Engineer: A lone tyrosine sits on a loop at this otherwise mostly helical site. The target is a ryanodine receptor Ryr domain-containing protein from Phycisphaerales, possibly just one domain of it, and the binder is a nanobody.

Target sequence: MSRPRDVLPPDRLADAAEAALQAAVEFADHNNGAWVYPAALMGTPDQPDCLAPYTKWEIEQACEFLVRLGYIEKRAA

Starting nanobody: QVQLVESGGGLVQAGGSLRLSCAASGSISSKNIMGWYRQAPGKQRELVAAILSNGITKYADSVKGRFTISRDNAKNTVYLQMNSLKPGDTAVYYCNLLTLVGGELEVYWGQGTQVTVSS

Structure prediction before any mutation:
Amino acid sequence: MSRPRDVLPPDRLADAAEAALQAAVEFADHNNGAWVYPAALMGTPDQPDCLAPYTKWEIEQACEFLVRLGYIEKRAA
Amino acid sequence: QVQLVESGGGLVQAGGSLRLSCAASGSISSKNIMGWYRQAPGKQRELVAAILSNGITKYADSVKGRFTISRDNAKNTVYLQMNSLKPGDTAVYYCNLLTLVGGELEVYWGQGTQVTVSS
Repeated sequence: MSRPRDVLPPDRLADAAEAALQAAVEFADHNNGAWVYPAALMGTPDQPDCLAPYTKWEIEQACEFLVRLGYIEKRAA
Repeated sequence: QVQLVESGGGLVQAGGSLRLSCAASGSISSKNIMGWYRQAPGKQRELVAAILSNGITKYADSVKGRFTISRDNAKNTVYLQMNSLKPGDTAVYYCNLLTLVGGELEVYWGQGTQVTVSS
């Protein structure tokens, strides 16, 4: 029996991770290659449409997962 | 179960080109991320390039304009075309796949292929 309390379902996490990575690429395309941590875009005027289906918490989980895999750099403290 | 099979590495002179290939075997989700990482001796593994299933790409700054990642979704294969190679590109290159297998999110790594660029 799975416990979904503090964990995204795997298929939701995969979708969020792809959306987060896409958001970083789209931001860079519009900002002269500038890197951004995707969760930092949530709730801002710069938030890409691909993030709209997700909460900030979900994108934070996706970003942490992408960092563990090395797809993106960890968020600056 | 998924296996990643890399090929195309080797020794090349500076300024030369190589093309890496990585084929994923097994049943994988249509929504996935494939990529290439590299690790030089004494350094941490770094992302070189990634490609989403919809074709969106991301590159490390050090390889932009020289490397091109592409994929063939019908073959579940990712390619890395490496042009204008420099001695600093010398590393073991690893293929990577993030996908769902049997409803579980799984990460797979290739065994790595050596790329050596001589001056």

Analyst: Every structure and binding outcome here is a computed prediction, with no assay behind it. Numbering runs sequentially along each chain, without an antibody scheme, and "the parent" means the best design so far.

Engineer: What does N32Y+K58L, in CDR1 and CDR2, do to the starting nanobody?

Analyst: The start has no reliable pose, so its Asn32 and Lys58 have no assignable contacts. The pair is predicted to improve binding greatly and becomes the parent. Leu58 rests on the target's Leu21 and Val25, while Tyr32 grazes target Glu18. Leucine plausibly suits that nonpolar patch better than charged lysine, but this mutant cannot divide the credit.

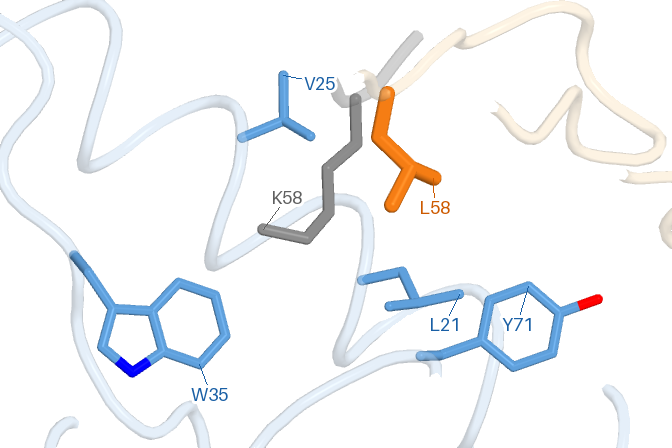
K58L near target Leu21 and Val25, with the old side chain gray, the new one orange and target residues blue. Throughout, dashed lines are the polar contacts of just the one model drawn; the text follows the consensus of the predictions, so the two can differ.

Engineer: In CDR3, Leu98 lies against the target's Phe65 and Leu69. What about L98Y?

Analyst: It is predicted to impair binding, so the parent stays. No dependable pose emerges. Tyrosine may be too large or too polar for that hydrophobic spot.

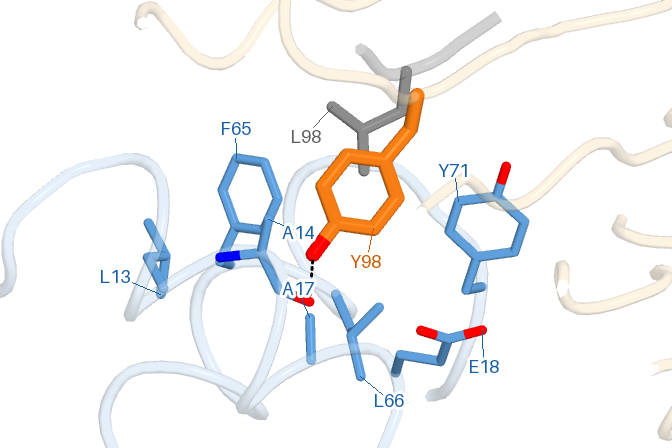
L98Y with surrounding target residues, including Phe65, Leu66 and Tyr71.

Engineer: The binder's Lys31 forms a salt bridge with target Asp15, and its Asn96 hydrogen-bonds to target Tyr71. How does K31N+N96K fare?

Analyst: This mutant is predicted to impair binding severely and is dropped. Its placement is uncertain. One substitution removes a charge and the other puts a long, charged side chain near the target's tyrosine, but their effects cannot be separated here.

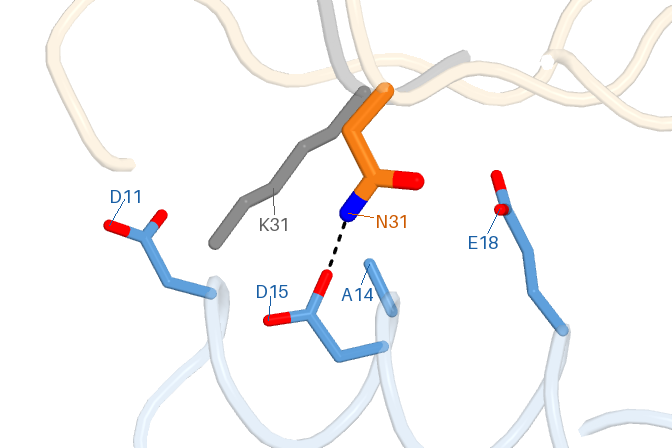
K31N beside target Asp11, Ala14, Asp15 and Glu18.

Engineer: Leu52 in CDR2 sits against the target's Glu18 and Leu21. What happens with L52R?

Analyst: Arginine is predicted to impair binding sharply, leaving no trustworthy pose. Although it could pair with glutamate in principle, the position probably needs compact nonpolar packing against target Leu21 and the carbon stem of Glu18. Leucine stays.

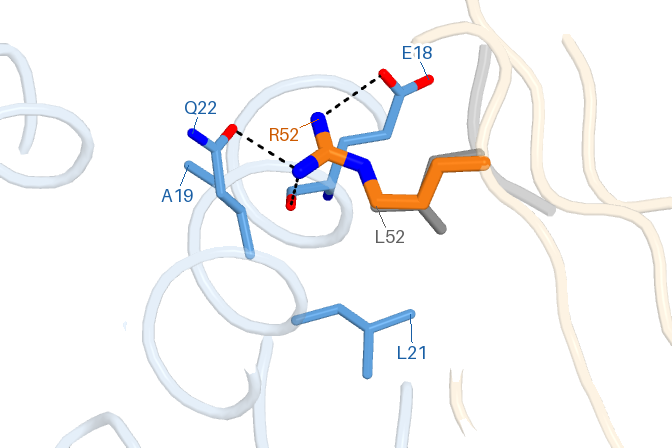
L52R among target Glu18, Ala19, Leu21 and Gln22.

Engineer: Also in CDR2, Ala50 touches target Tyr71, and Ser53 hydrogen-bonds to target Glu18 through both backbone and side chain. And A50V+S53H?

Analyst: Together they are predicted to impair binding, and neither is kept. His53 retains the hydrogen bonds and leans on Glu18. Val50 has no lasting contact, though binder Asn96 now packs against Tyr71. The larger side chains may disturb a close fit, and either could be responsible.

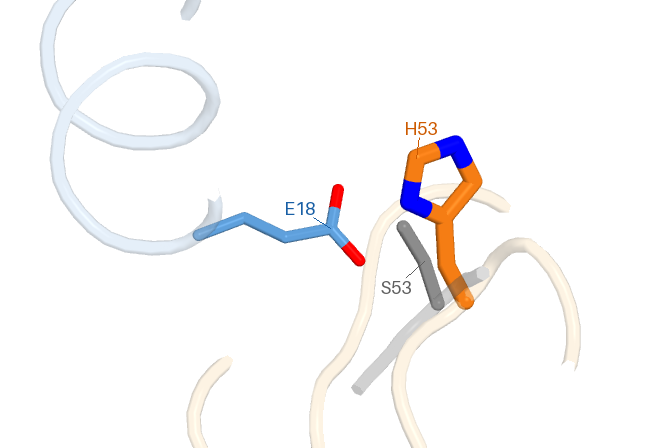
S53H next to target Glu18.

Engineer: Take N54K+G103F. The binder's Asn54 hydrogen-bonds to target Gln22, while its Gly103 only brushes target Pro10.

Analyst: The combination is predicted to impair binding, so the parent stands. Lys54 merely skims the target's Glu18 and Gln22, and Phe103 still hardly reaches Pro10. Giving up a hydrogen bond without gaining packing is a plausible cause, though neither substitution is isolated.

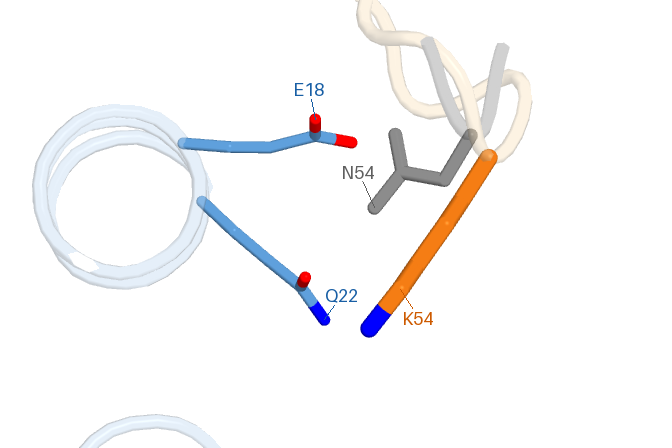
N54K with target Glu18 and Gln22.

Engineer: What about K31A alone, replacing the lysine that pairs with target Asp15?

Analyst: It is predicted to improve binding, and this mutant becomes the parent. Ala31 makes no persistent contact, but the backbone of binder Ile33 gains a hydrogen bond to target Glu18, perhaps because CDR1 settles differently. The salt bridge looks dispensable, which shifts suspicion toward N96K in the earlier pair without clearing K31N.

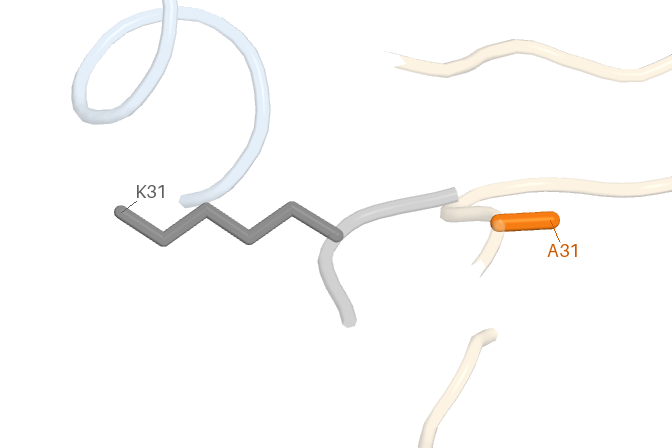
K31A with the old binder overlaid on the new pose and no target residue near enough to draw.

Engineer: In CDR3, Glu104 grazes target Pro10, and Leu105 nestles against target Leu13, Ala14 and Phe65. What does E104F+L105V give?

Analyst: A mutant that is predicted to impair binding, so it is set aside. Phe104 finds no stable partner. Val105 touches Pro10 and Phe65 but loses Leu13 and Ala14. Valine's shorter reach may matter, although the neighbouring substitution could contribute.

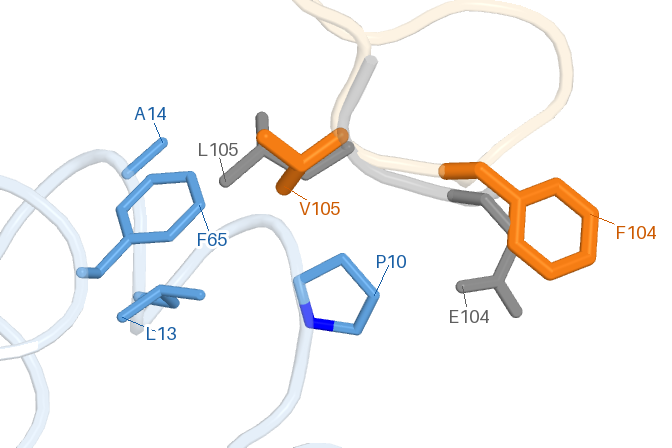
E104F+L105V near target Pro10, Leu13, Ala14 and Phe65.

Engineer: The parent's Tyr32 now lies on target Ala14 and Glu18. What if Y32N restores the original residue?

Analyst: The reversion is predicted to impair binding greatly, and the pose becomes unreliable. This isolates one of the first substitutions: even with Leu58 present, the parent depends on Tyr32, which stays. Its ring probably covers helix surface that asparagine cannot.

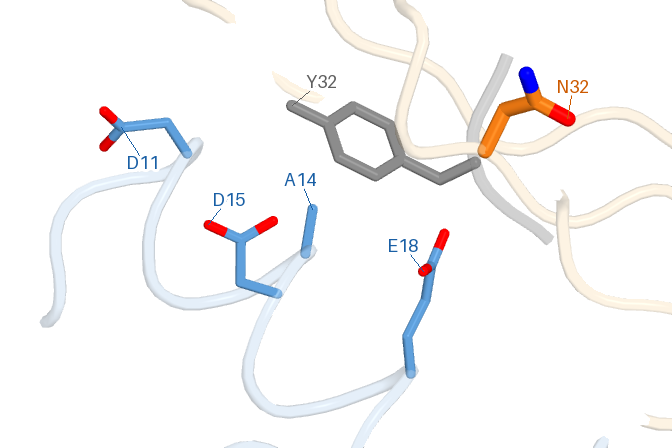
Y32N facing target Asp11, Ala14, Asp15 and Glu18.

Engineer: Binder Asn96 has that hydrogen bond to target Tyr71. How does N96W compare?

Analyst: Tryptophan is predicted to impair binding severely and is rejected. It packs against Tyr71, but the hydrogen bond goes, as do the contacts of binder Leu47 and Ala50 with that tyrosine. Binder Tyr37 also moves its hydrogen bond from the backbone of target Leu69 to that of Gly70. The bulky ring seems to displace the tyrosine's other partners.

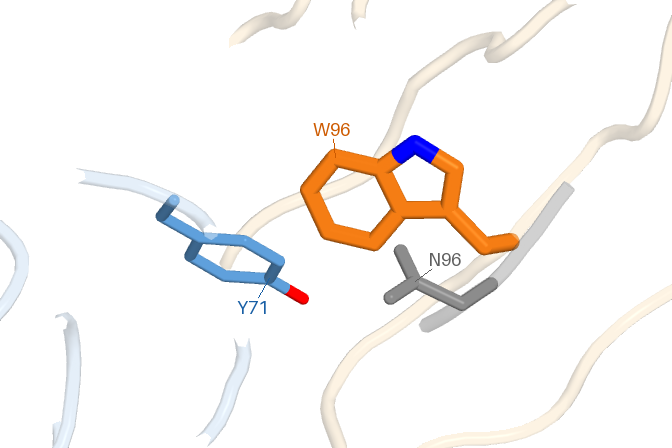
N96W beside target Tyr71.

Engineer: And L105I, at the leucine that contacts target Leu13, Ala14 and Phe65?

Analyst: That substitution is predicted to impair binding, so leucine remains. Ile105 meets Pro10, Leu13 and Phe65 but misses Ala14, while binder Tyr37 gains packing on target Gly70 and hydrogen bonds to the Gly70 and Tyr71 backbones. Isoleucine and valine both branch close to the backbone and both lose Ala14, suggesting that leucine's shape matters here.

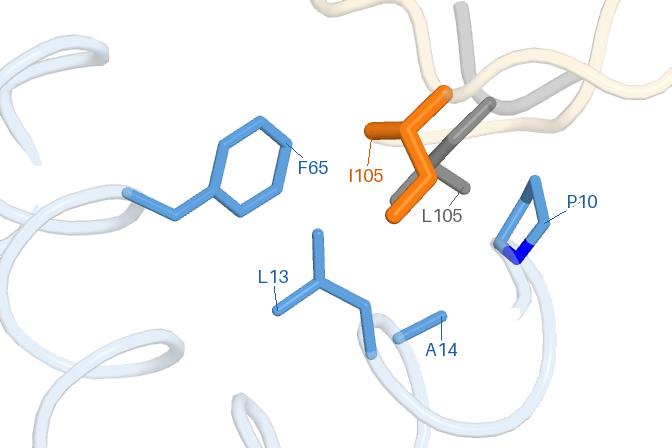
L105I among target Pro10, Leu13, Ala14 and Phe65.

Engineer: Y32N+E104D changes the tyrosine on target Ala14 and Glu18, plus the glutamate at the edge of target Pro10. What follows?

Analyst: The pair is predicted to impair binding heavily and is discarded. It has no convincing pose, just like Y32N alone. Losing the tyrosine is probably explanation enough, so this says little about binder Asp104.

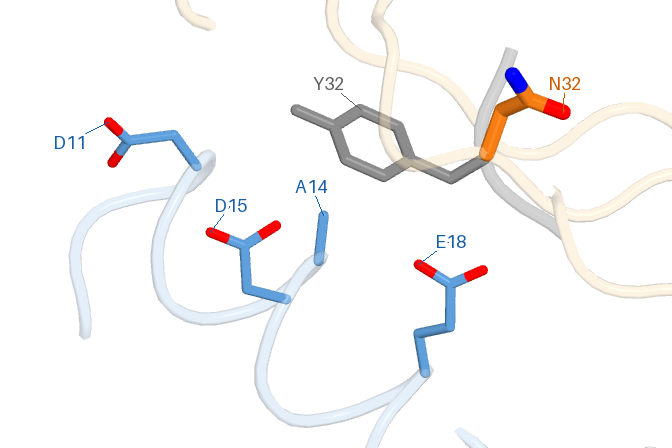
Y32N from the paired mutant, with target Asp11, Ala14, Asp15 and Glu18.

Engineer: Met34 in CDR1 has no consistent contact with the target. What does M34T do?

Analyst: Predicted binding is essentially unchanged, and the parent keeps methionine. Thr34 just brushes target Tyr71, and binder Tyr37 picks up packing against target Gly70. Those contacts are apparently too marginal to matter.

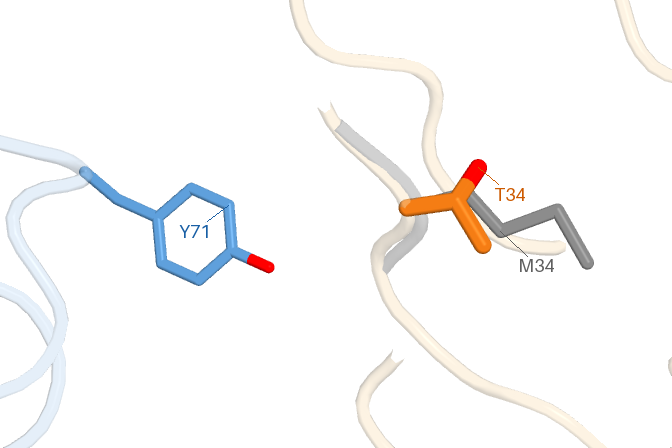
M34T near target Tyr71.

Engineer: Ile56 in CDR2 rests on the target's Gln22 and Val25. How about I56V?

Analyst: It is predicted to leave binding about the same and is not carried forward. Val56 holds Gln22 but loses Val25, so that particular contact seems to contribute little.

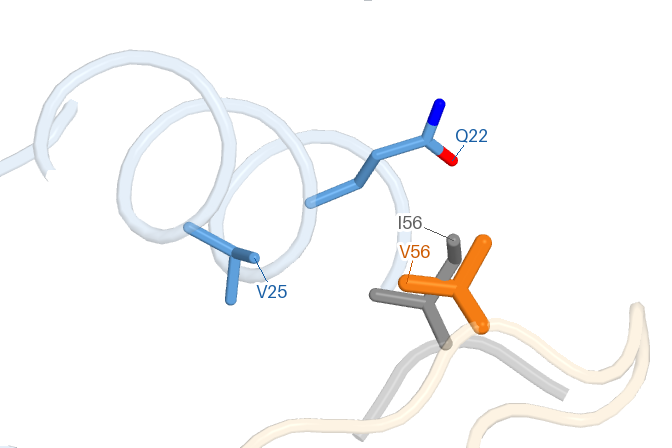
I56V alongside target Gln22 and Val25.

Engineer: Binder Leu98 contacts target Phe65 in this parent. What happens with L98V?

Analyst: No real change in binding is predicted, so the parent stays. Val98 still meets Phe65, binder Val107 now touches it too, and binder Tyr37 packs against target Gly70. Taken with L98Y, this suggests that the position accepts a smaller aliphatic side chain more readily than a large, polar ring.

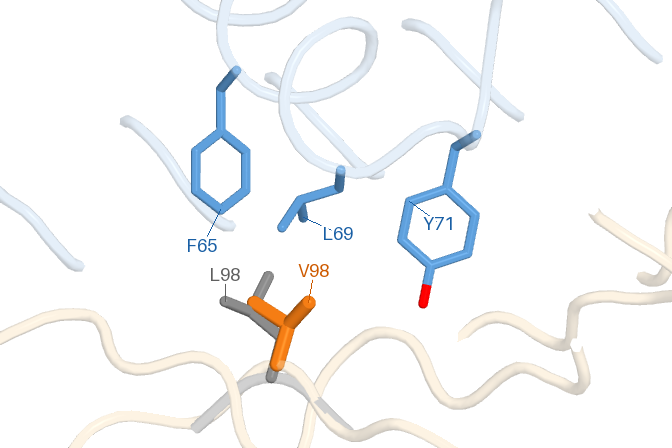
L98V with target Phe65, Leu69 and Tyr71.

Engineer: Val107 in CDR3 sits against target Leu69. What is the effect of V107F?

Analyst: Phenylalanine is predicted to improve binding, making this mutant the parent. Phe107 keeps Leu69 and also reaches target Tyr71. Binder Tyr37 adds packing on target Gly70 and hydrogen bonds to the Gly70 and Tyr71 backbones. Those Tyr37 gains also appear with L105I, so the ring's longer reach is the likelier explanation.

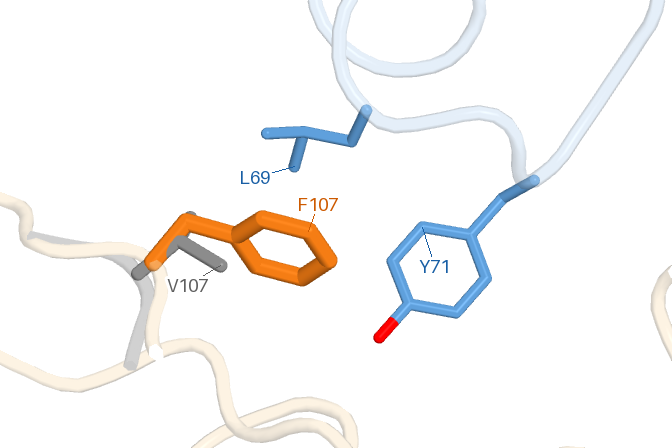
V107F beside target Leu69 and Tyr71.

Engineer: Ile33 in CDR1 touches target Glu18, Leu21 and Tyr71, and its backbone hydrogen-bonds to Glu18. What about I33Y?

Analyst: It is predicted to impair binding drastically, so isoleucine stays. The mutant cannot be placed with confidence. Isoleucine bridges the target's helix and loop, and there is probably too little room between them for tyrosine.

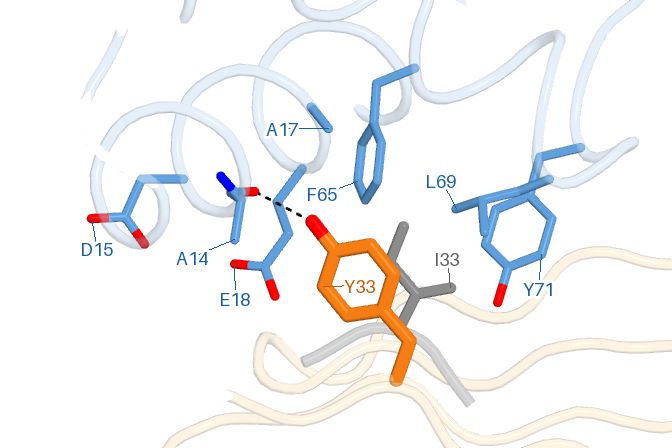
I33Y with nearby target residues, including Glu18, Phe65 and Tyr71.

Engineer: Which design comes out best overall?

Analyst: The one carrying K31A+N32Y+K58L+V107F. It is predicted to bind far better than the start, and its interface is modelled with confidence.

Final nanobody: QVQLVESGGGLVQAGGSLRLSCAASGSISSAYIMGWYRQAPGKQRELVAAILSNGITLYADSVKGRFTISRDNAKNTVYLQMNSLKPGDTAVYYCNLLTLVGGELEFYWGQGTQVTVSS

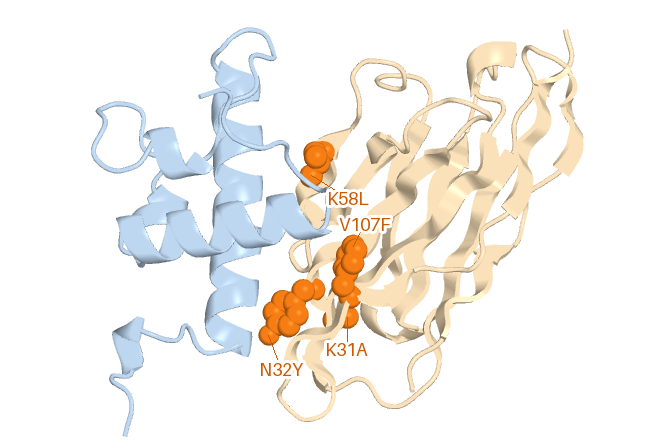
The whole final complex, with the target pale blue, the binder pale orange and side chains that differ from the start as orange spheres.

Engineer: So what does this target want from a binder?

Analyst: The predictions favor a close fit around target Tyr71. The binder supplies a small polar Asn96 for hydrogen bonding, nonpolar Ile33, Leu47 and Ala50 for packing, and an aromatic Phe107 that also covers target Leu69. Framework Tyr37 hydrogen-bonds to the target backbone from Leu69 to Tyr71.

Along the helix bearing target Glu18, they favor the binder's Tyr32 ring and aliphatic Leu52, with hydrogen bonds to that glutamate from Ser53 and the Ile33 backbone. Binder Asn54 bonds to target Gln22, and binder Leu58 covers target Val25, though neither contribution is isolated. Against target Phe65, the preference is for leucine at binder position 105 and leucine or valine at 98.

They disfavor large rings at binder positions 33, 96 and 98, asparagine at 32, and branching near the backbone at 105, while 34 and 56 tolerate the smaller residues tried. Positive charge near the target's acidic residues brings no predicted benefit in these mutants: alanine outdoes lysine at binder position 31, and leucine far outdoes arginine at 52. Well-fitted packing and hydrogen bonds from uncharged groups appear to count for more.